Target, a HEAT repeat domain-containing protein from Thermomonosporaceae: MPEPRFARALERMRSQDPAEREKGFDFLREHADSYVDDLITAFTQEPDPDFRCLLLELIAEARDPRALPVLTRHLDTPDPDDPLQFWAVRGLEMLDTPEAHRALTQARAQGLIL

Starting nanobody (VHH): QVQLVESGGGLVQAGGSLRLSCAASGRTAGIGGMGWYRQAPGKQRELVAAISKLGFINYGDFVKGRFTISRGNAKNTVYLQMNSLSVEDTAVYYCAAAFGSKGVGSLGDPDAYDYWGQGTQVTVSS

Predicted starting complex, target first:
């Protein structure tokens, strides 16, 4: 069960009103470190490609080691212009841990990213 | 690694219209917010219009409904429709882009933008 404030912010991000979408996104960006598990769960269940990218951006902004598996998983993609890969790389860079650097180094050695 | 190229500037008579375009190229996957700034000789660069990744729009106070920002289908292109132009609109117009989704307060802050174009001259004659 997602936390009520998380669920409300996520609902706002789906609004047809752009101002409401901004409010939902800004709330989650400011508090991303408090909702890491909720964000990862929402991302894994989300079917819409554009919304998945917003969620992965928020996961990257959390700078929390719990995100390492989901970020690493999206380094391997058939589409080199995939926005999910972009946020996976940025998220691992922002984590800046030895584990994140090893994941980036391995992906570069395998030719998956630049 | 992102390049922004403005087009559509030029000379126009007062009361006329111009449409500016800005296309981003290179590693554009993470670009979110985009906007237009202008700078007249001897003046500071000022916000004309910006649009966030999520579709929120902020206009400079001087625009007063005369200009409209829009975003192309690929989200790597922004347009500025400028109507009812006056001599005070004469300036170099710059396209700007930022990574990720910018909040409302960041759209008007030139320091929030990661990339800038070289600018296109708009000259309004009376």
């Amino acid at each position: 069960m997602p936390e009520p404030r998380f669920a409300r912010a996520l609902e706002r991000m789906r609004s047809q009103d752009p101002a409401e979408r901004e409010k939902g996104f800004d709330f989650l960006r400011e508090h991303a470190d408090s909702y890491v598990d909720d964000l990862i769960t929402a991302f894994t269940q989300e079917p819409d490609p554009d919304f998945r990218c917003l969620l992965l951006e928020l996961i990257a902004e959390a700078r929390d080691p719990r995100a390492l598996p989901v970020l690493t998983r999206h380094l391997d993609t058939p589409d080199p212009d995939d926005p999910l890969q972009f946020w996976a790389v940025r998220g691992l860079e922002m984590l800046d841990t030895p584990e994140a650097h090893r994941a980036l180094t391995q992906a570069r050695a395998q030719g998956l990213i630049l | 690694q992102v390049q922004l190229v403005e087009s559509g500037g030029g000379l126009v008579q007062a009361g006329g219209s111009l449409r500016l375009s800005c296309a981003a190229s290179g590693r554009t996957a993470g670009i979110g917010g985009m906007g237009w700034y202008r700078q007249a000789p001897g003046k500071q660069r000022e916000l004309v219009a910006a649009i966030s990744k999520l579709g929120f729009i902020n206009y400079g106070d001087f625009v007063k409904g005369r200009f409209t920002i829009s975003r192309g289908n690929a989200k790597n292109t922004v347009y500025l429709q400028m109507n009812s132009l006056s001599v005070e609109d004469t300036a170099v117009y710059y396209c700007a882009a930022a990574f990720g989704s910018k909040g409302v307060g960041s759209l008007g802050d030139p320091d929030a933008y990661d990339y800038w174009g070289q600018g296109t001259q708009v000259t309004v004659s009376s």

The site is mostly helical. On the target, P18, A19, R21, E22, F25, D26 and R29 form one stretch, D50, C53, L54 and E57 another, and P83, F86, W87 and R90 a third, with D81, D82 and L114 in loops. Nothing here has been measured: structures and binding outcomes alike are computed. Numbering is sequential along each chain, without an antibody scheme. Each trial edits the best design so far, which I call the parent sequence.

Trial 1 is S101R in CDR3, where serine rests against target F25 and hydrogen-bonds through the backbone to target R29 and E57. Set against the parent sequence, the variant is predicted to be a far weaker binder. No reliable bound arrangement emerges, perhaps because arginine is too long for this spot.

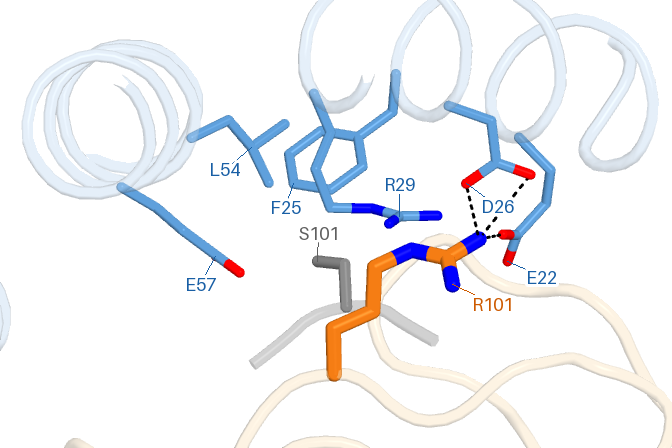
S101R is shown with the old side chain gray, the new one orange, and target E22, F25, D26, R29, L54 and E57 blue. Dashes in these pictures mark polar contacts in a single prediction; the text goes by what most predictions agree on, which may be fewer bonds.

Trial 2, G100K, changes a CDR3 glycine that grazes target E57 and W87. With the parent sequence as baseline, predicted affinity drops sharply. The binder's placement becomes uncertain, and the loop may lack room for a side chain here.

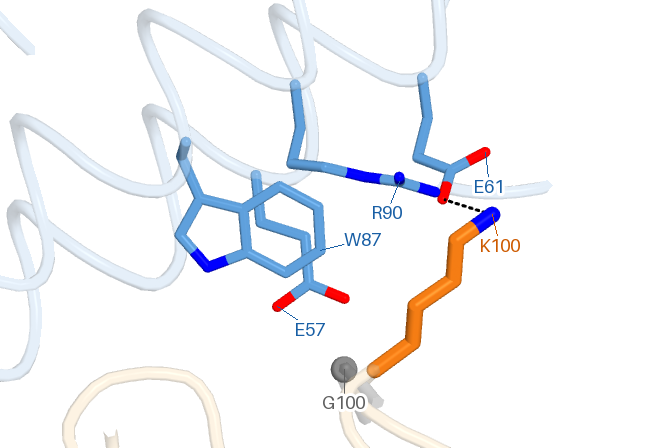
G100K is shown with target E57, E61, W87 and R90.

Trial 3 is K53E in CDR2, where lysine lies against target L54 and forms a salt bridge with target E57. The computed verdict is an impaired binder. Its contacts can't be assigned, but repulsion between the new glutamate and E57 is a reasonable guess.

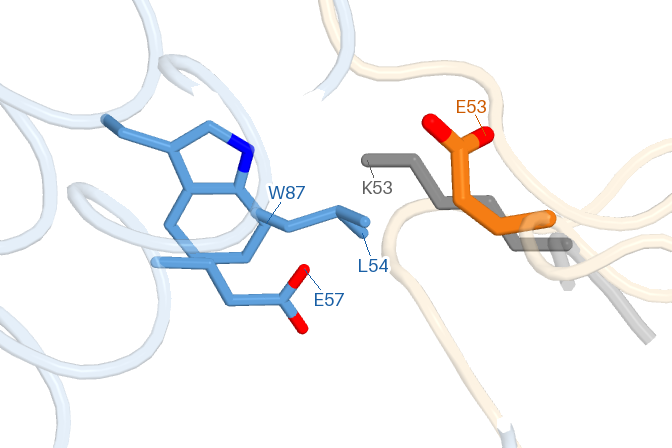
K53E is shown with target L54, E57 and W87.

Trial 4, G100D, returns to the glycine beside target E57 and W87. This edit greatly reduces modelled binding and leaves no dependable pose. Since both charges fare badly, I suspect the position needs glycine's small size or backbone freedom.

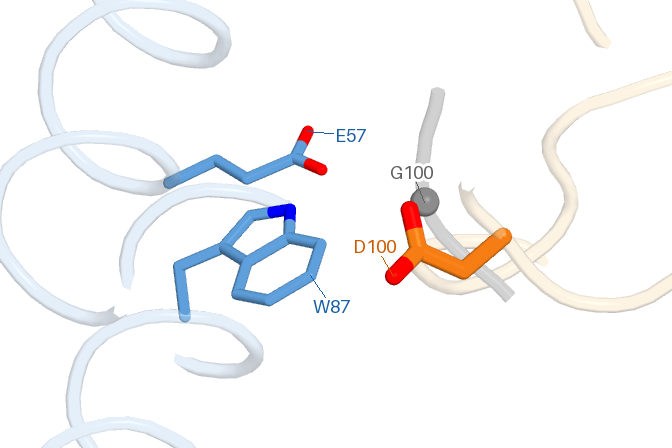
G100D is shown with target E57 and W87.

Trial 5 is F56W, at a CDR2 ring that contacts target A19 and E22. The variant is expected to be about on par with the parent sequence. Tryptophan meets the same residues and binder V104 gains a backbone hydrogen bond to E22, but the larger ring seems to offer no net benefit. The edit is not kept.

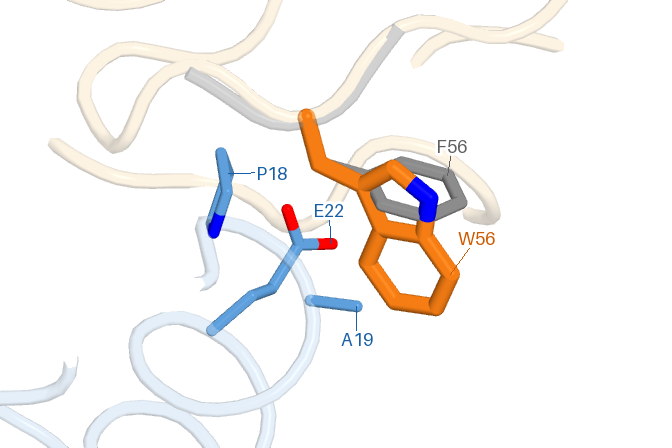
F56W is shown with target P18, A19 and E22.

Trial 6 is A29L+S101Q. The CDR1 alanine sits against target P83 and F86, while the serine meets target F25, R29 and E57. The variant is predicted to bind far worse. It has no trustworthy pose, and either enlarged side chain could be crowding the interface.

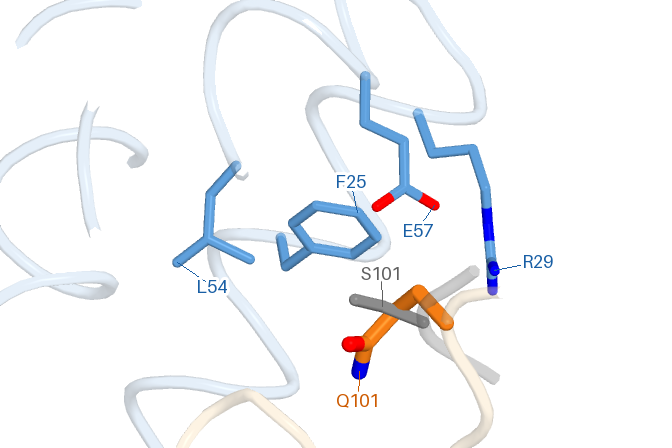
S101Q is shown with target F25, R29, L54 and E57.

Trial 7, G30K+G100T, replaces a CDR1 glycine that skims target F86 and W87, plus the CDR3 glycine near E57 and W87. Compared with the parent sequence, this is a much weaker binder in the prediction. Its contacts are unresolved. The result fits a need for glycine at 100, though G30K's share can't be separated out.

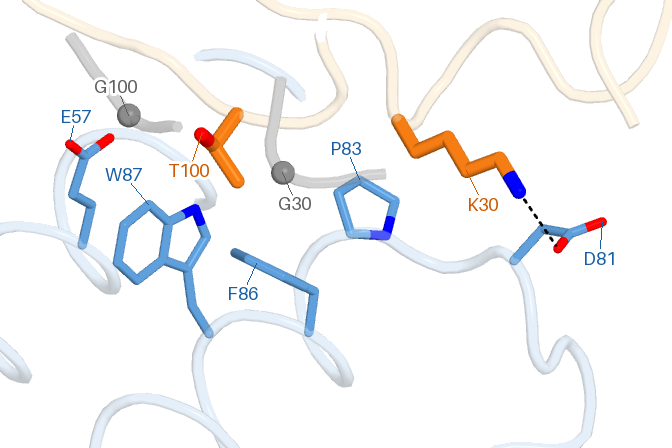
G30K+G100T is shown with target E57, D81, P83, F86 and W87.

Trial 8 is V104I, at a CDR3 valine in marginal contact with target E22. Relative to the parent sequence, it lowers predicted affinity. No clear pose results, and that faint original contact doesn't explain why one extra carbon matters.

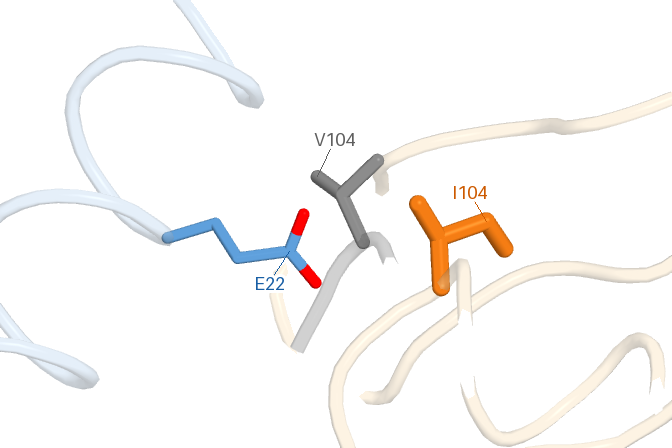
V104I is shown with target E22.

Trial 9, A29V+G55P, changes the alanine on target P83 and F86 and a CDR2 glycine brushing target P18 and R21. The modelled verdict is a poorer binder. The complex is ill-defined; valine might crowd CDR1, or proline might distort the CDR2 turn.

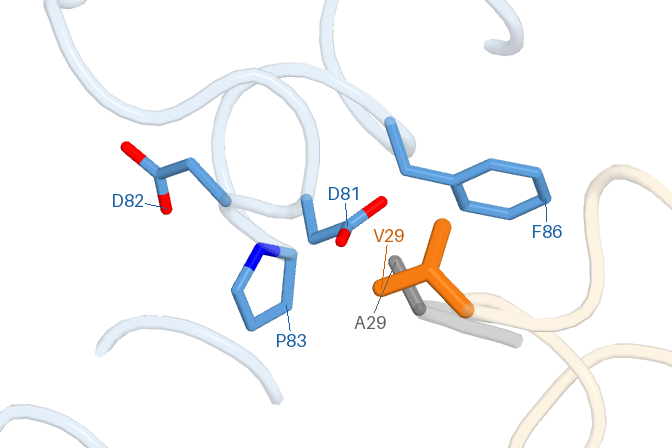
A29V is shown with target D81, D82, P83 and F86.

Trial 10 is K53P+G55P, replacing the lysine that meets target L54 and E57 and the glycine near target P18 and R21. Together they cut predicted binding severely. There is no credible pose to inspect, but two prolines restrict the backbone and could bend CDR2 out of shape.

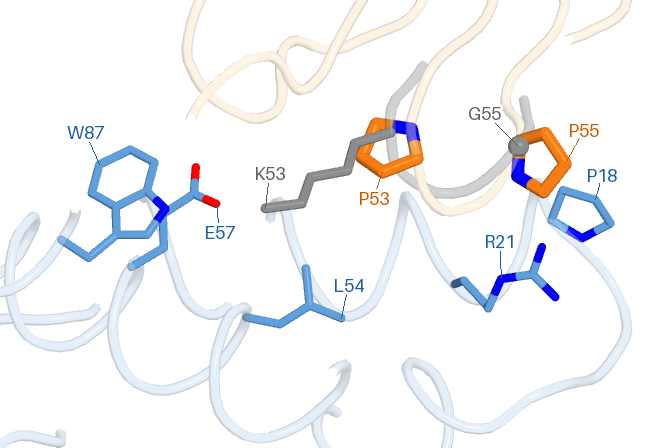
K53P+G55P is laid onto the earlier design's pose, with target P18, R21, L54, E57 and W87.

Trial 11, G55A, edits only that glycine beside target P18 and R21. The binder is expected to hold more loosely than the parent sequence. Its position on the target is uncertain. If even a methyl group costs something, the turn may need a conformation that favors glycine, consistent with both G55P variants.

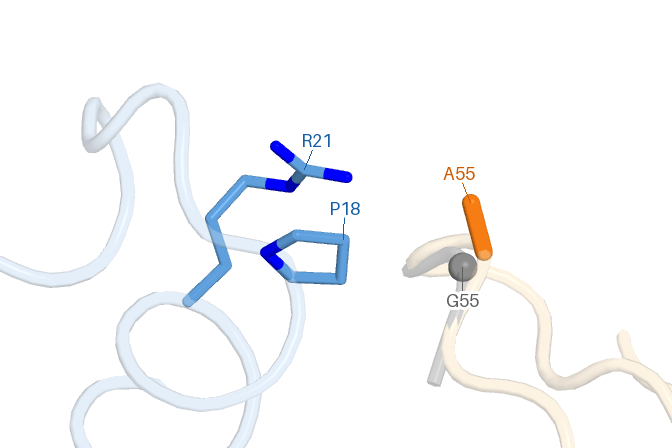
G55A is shown with target P18 and R21.

Trial 12 is A29L alone, at the contact with target P83 and F86. The variant binds much worse, by prediction, and gives no reliable pose. Leucine is probably too bulky here. It could account for trial 6 by itself, so the effect of S101Q remains unknown.

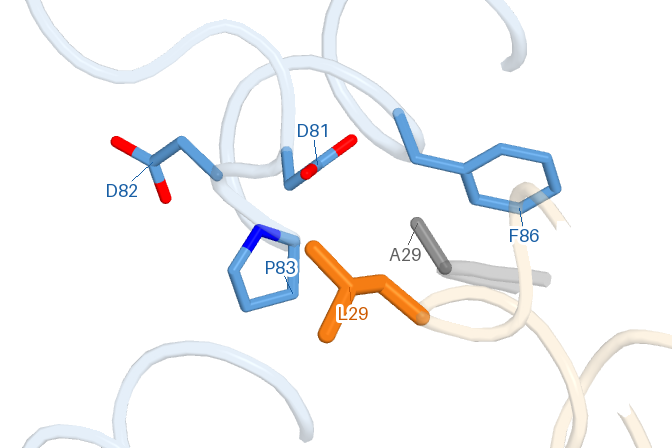
A29L is shown with target D81, D82, P83 and F86.

Trial 13, F56V, replaces the ring lying on target A19 and E22. Set against the parent sequence, the variant is a stronger predicted binder. Valine contacts target P18 and E22, binder A29 reaches target D81, and binder V104 gains a backbone hydrogen bond to E22. Binder K53 loses its salt bridge to E57, so that pairing looks dispensable. A compact side chain may let the loops settle more comfortably. F56V is carried forward.

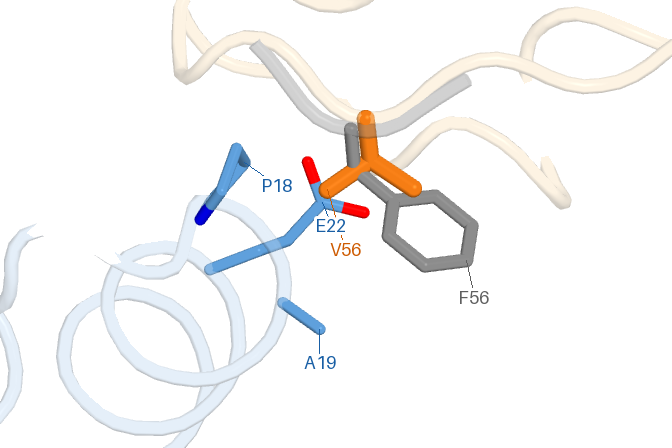
F56V is shown with target P18, A19 and E22.

Trial 14 is S101A. In the current parent sequence, serine touches target F25, makes backbone hydrogen bonds to target R29 and E57, and also bonds to E57 through its side chain. From that baseline, the edit raises computed affinity. Alanine keeps the F25 contact and the backbone bond to E57 while losing the other bonds, and binder F99 now reaches target R90. A methyl group probably suits the aromatic neighbor and is cheaper to bury than a hydroxyl. S101A joins the parent sequence.

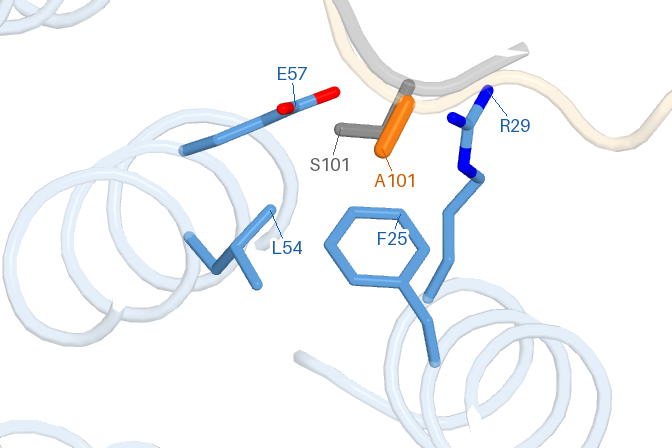
S101A is shown with target F25, R29, L54 and E57.

Trial 15 is A29V+S52K. The alanine now rests on target D81, and the CDR2 serine hydrogen-bonds to target E22. The predicted verdict is a badly impaired binder. Valine contacts target P83 and F86, and the new lysine forms a salt bridge with E22. Binder K53 regains its bridge to E57 and V56 touches target A19, but A101 loses target F25 and V104 loses its bond to E22. The larger residues may be displacing CDR3 at a cost the salt bridges can't repay, though neither edit is isolated.

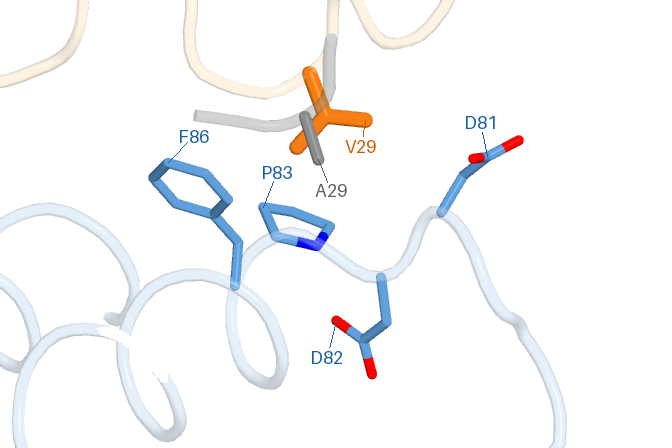
A29V is shown with target D81, D82, P83 and F86.

Trial 16, A101G+K102A, changes the alanine that meets target F25 and E57 and a CDR3 lysine lightly touching target E22 and R29. In this binder, the pair greatly reduces predicted binding. Glycine makes backbone bonds to R29 and E57 but loses F25, while A102 only grazes R29. Binder A29 shifts from target D81 to P83, and K53 again bridges to E57. Losing the methyl against F25 is a plausible cause, but so is losing the lysine.

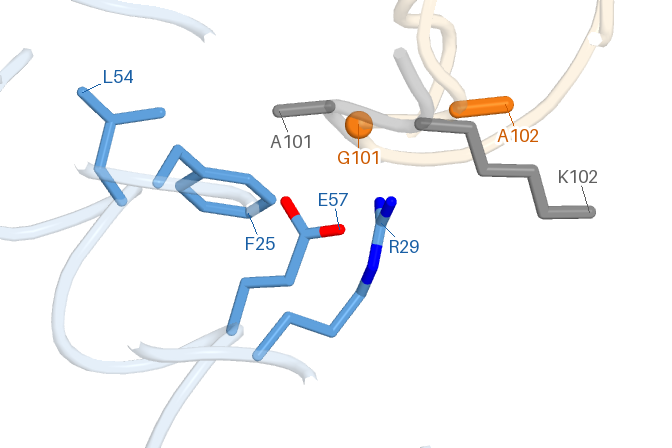
A101G+K102A is shown with target F25, R29, L54 and E57.

Trial 17 is V56T+G103R. The valine contacts target P18 and E22, and the CDR3 glycine just brushes target E22, D26 and R29. The variant is expected to bind more tightly than the parent sequence. Threonine keeps valine's contacts and adds a hydrogen bond to E22, while arginine lies along E22 and D26 and forms a salt bridge with D26. Binder S52 gives up its bond to E22, and F99 its contact with target R90. Both new residues plausibly complement this acidic patch, so I can't credit either alone. Both are kept.

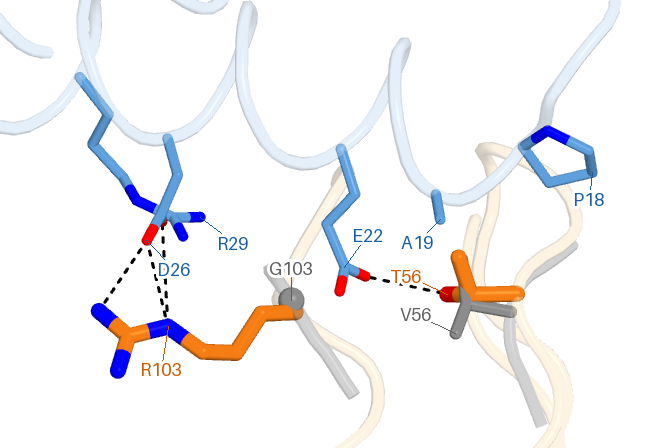
V56T+G103R is shown with target P18, A19, E22, D26 and R29.

Trial 18 is L54R. The binder's CDR2 leucine nestles among target R21, E22, F25 and L54, with a backbone hydrogen bond to R21. The variant is modelled as binding far worse. It finds no convincing pose, probably because a long, charged side chain fits poorly in this partly hydrophobic spot beside R21.

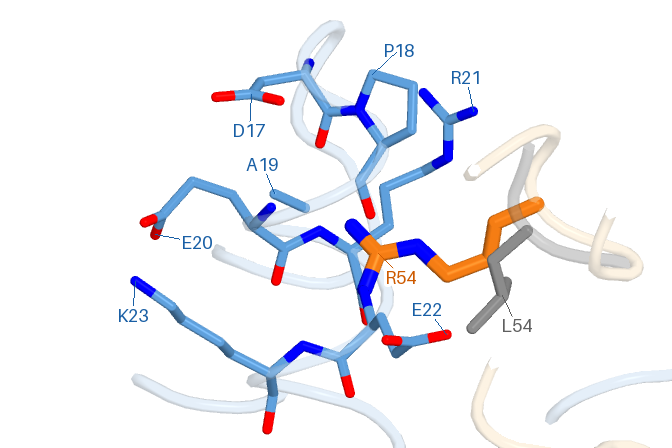
L54R is laid onto the earlier design's pose, with target D17 through K23.

Trial 19, K102G, replaces the lysine in glancing contact with target E22 and R29. Against the parent sequence, this is a far weaker predicted binder. Glycine only skims target E22, R29 and E57, while binder A29 loses target P83 and T56 loses target P18. The local contacts don't explain so large a drop. Lysine may support the loop's shape or supply useful charge near an acidic surface, which would also fit trial 16.

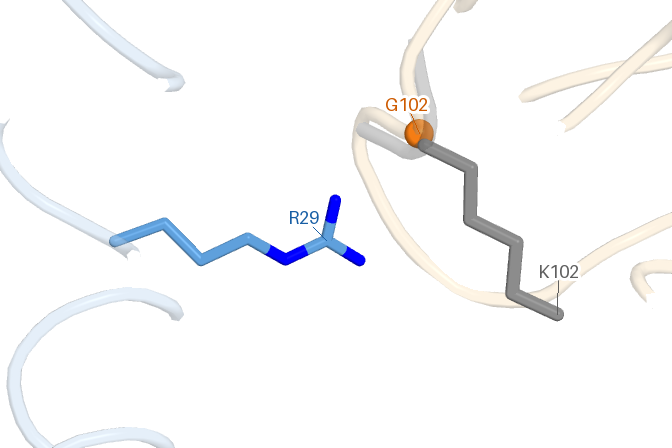
K102G is shown with target R29.

The best design overall is the one from trial 17: QVQLVESGGGLVQAGGSLRLSCAASGRTAGIGGMGWYRQAPGKQRELVAAISKLGTINYGDFVKGRFTISRGNAKNTVYLQMNSLSVEDTAVYYCAAAFGAKRVGSLGDPDAYDYWGQGTQVTVSS

It differs from the start by F56T+S101A+G103R and is predicted to bind far better, with a confidently modelled interface.

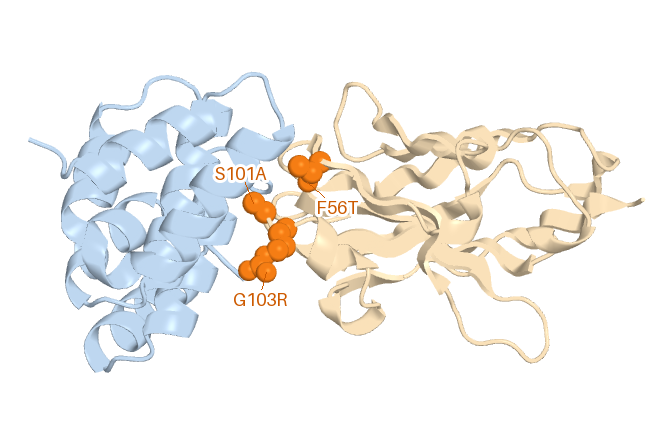
The whole final complex is shown with the target pale blue, the binder pale orange, and the side chains that differ from the start as orange spheres.

For this target, the predictions favor a close nonpolar fit around target F25, supplied by leucine at binder position 54 and alanine at 101. Backbone hydrogen bonds tie those positions to target R21, R29 and E57. Next to them, the acidic target residues E22 and D26 favor hydrogen-bond donors and positive charge, met by a compact threonine at 56 together with arginine at 103, and by the backbone of V104. Elsewhere, binder K53 rests on target L54, F99 on target F86 and R27 on target L114. Binder T28 and A29 hydrogen-bond to target D81, with the small A29 also fitting against P83.

The predictions also favor keeping binder G55, G100, K102 and V104, although their direct contacts look modest. They argue against bulk at 29, arginine at 54 or 101, and an acid at 53. Prolines in CDR2 and lysine at 30 or 52 appear only in losing combinations, so their individual costs are less certain. An added salt bridge is no assurance of better predicted binding, especially when it comes with a lost contact on target F25.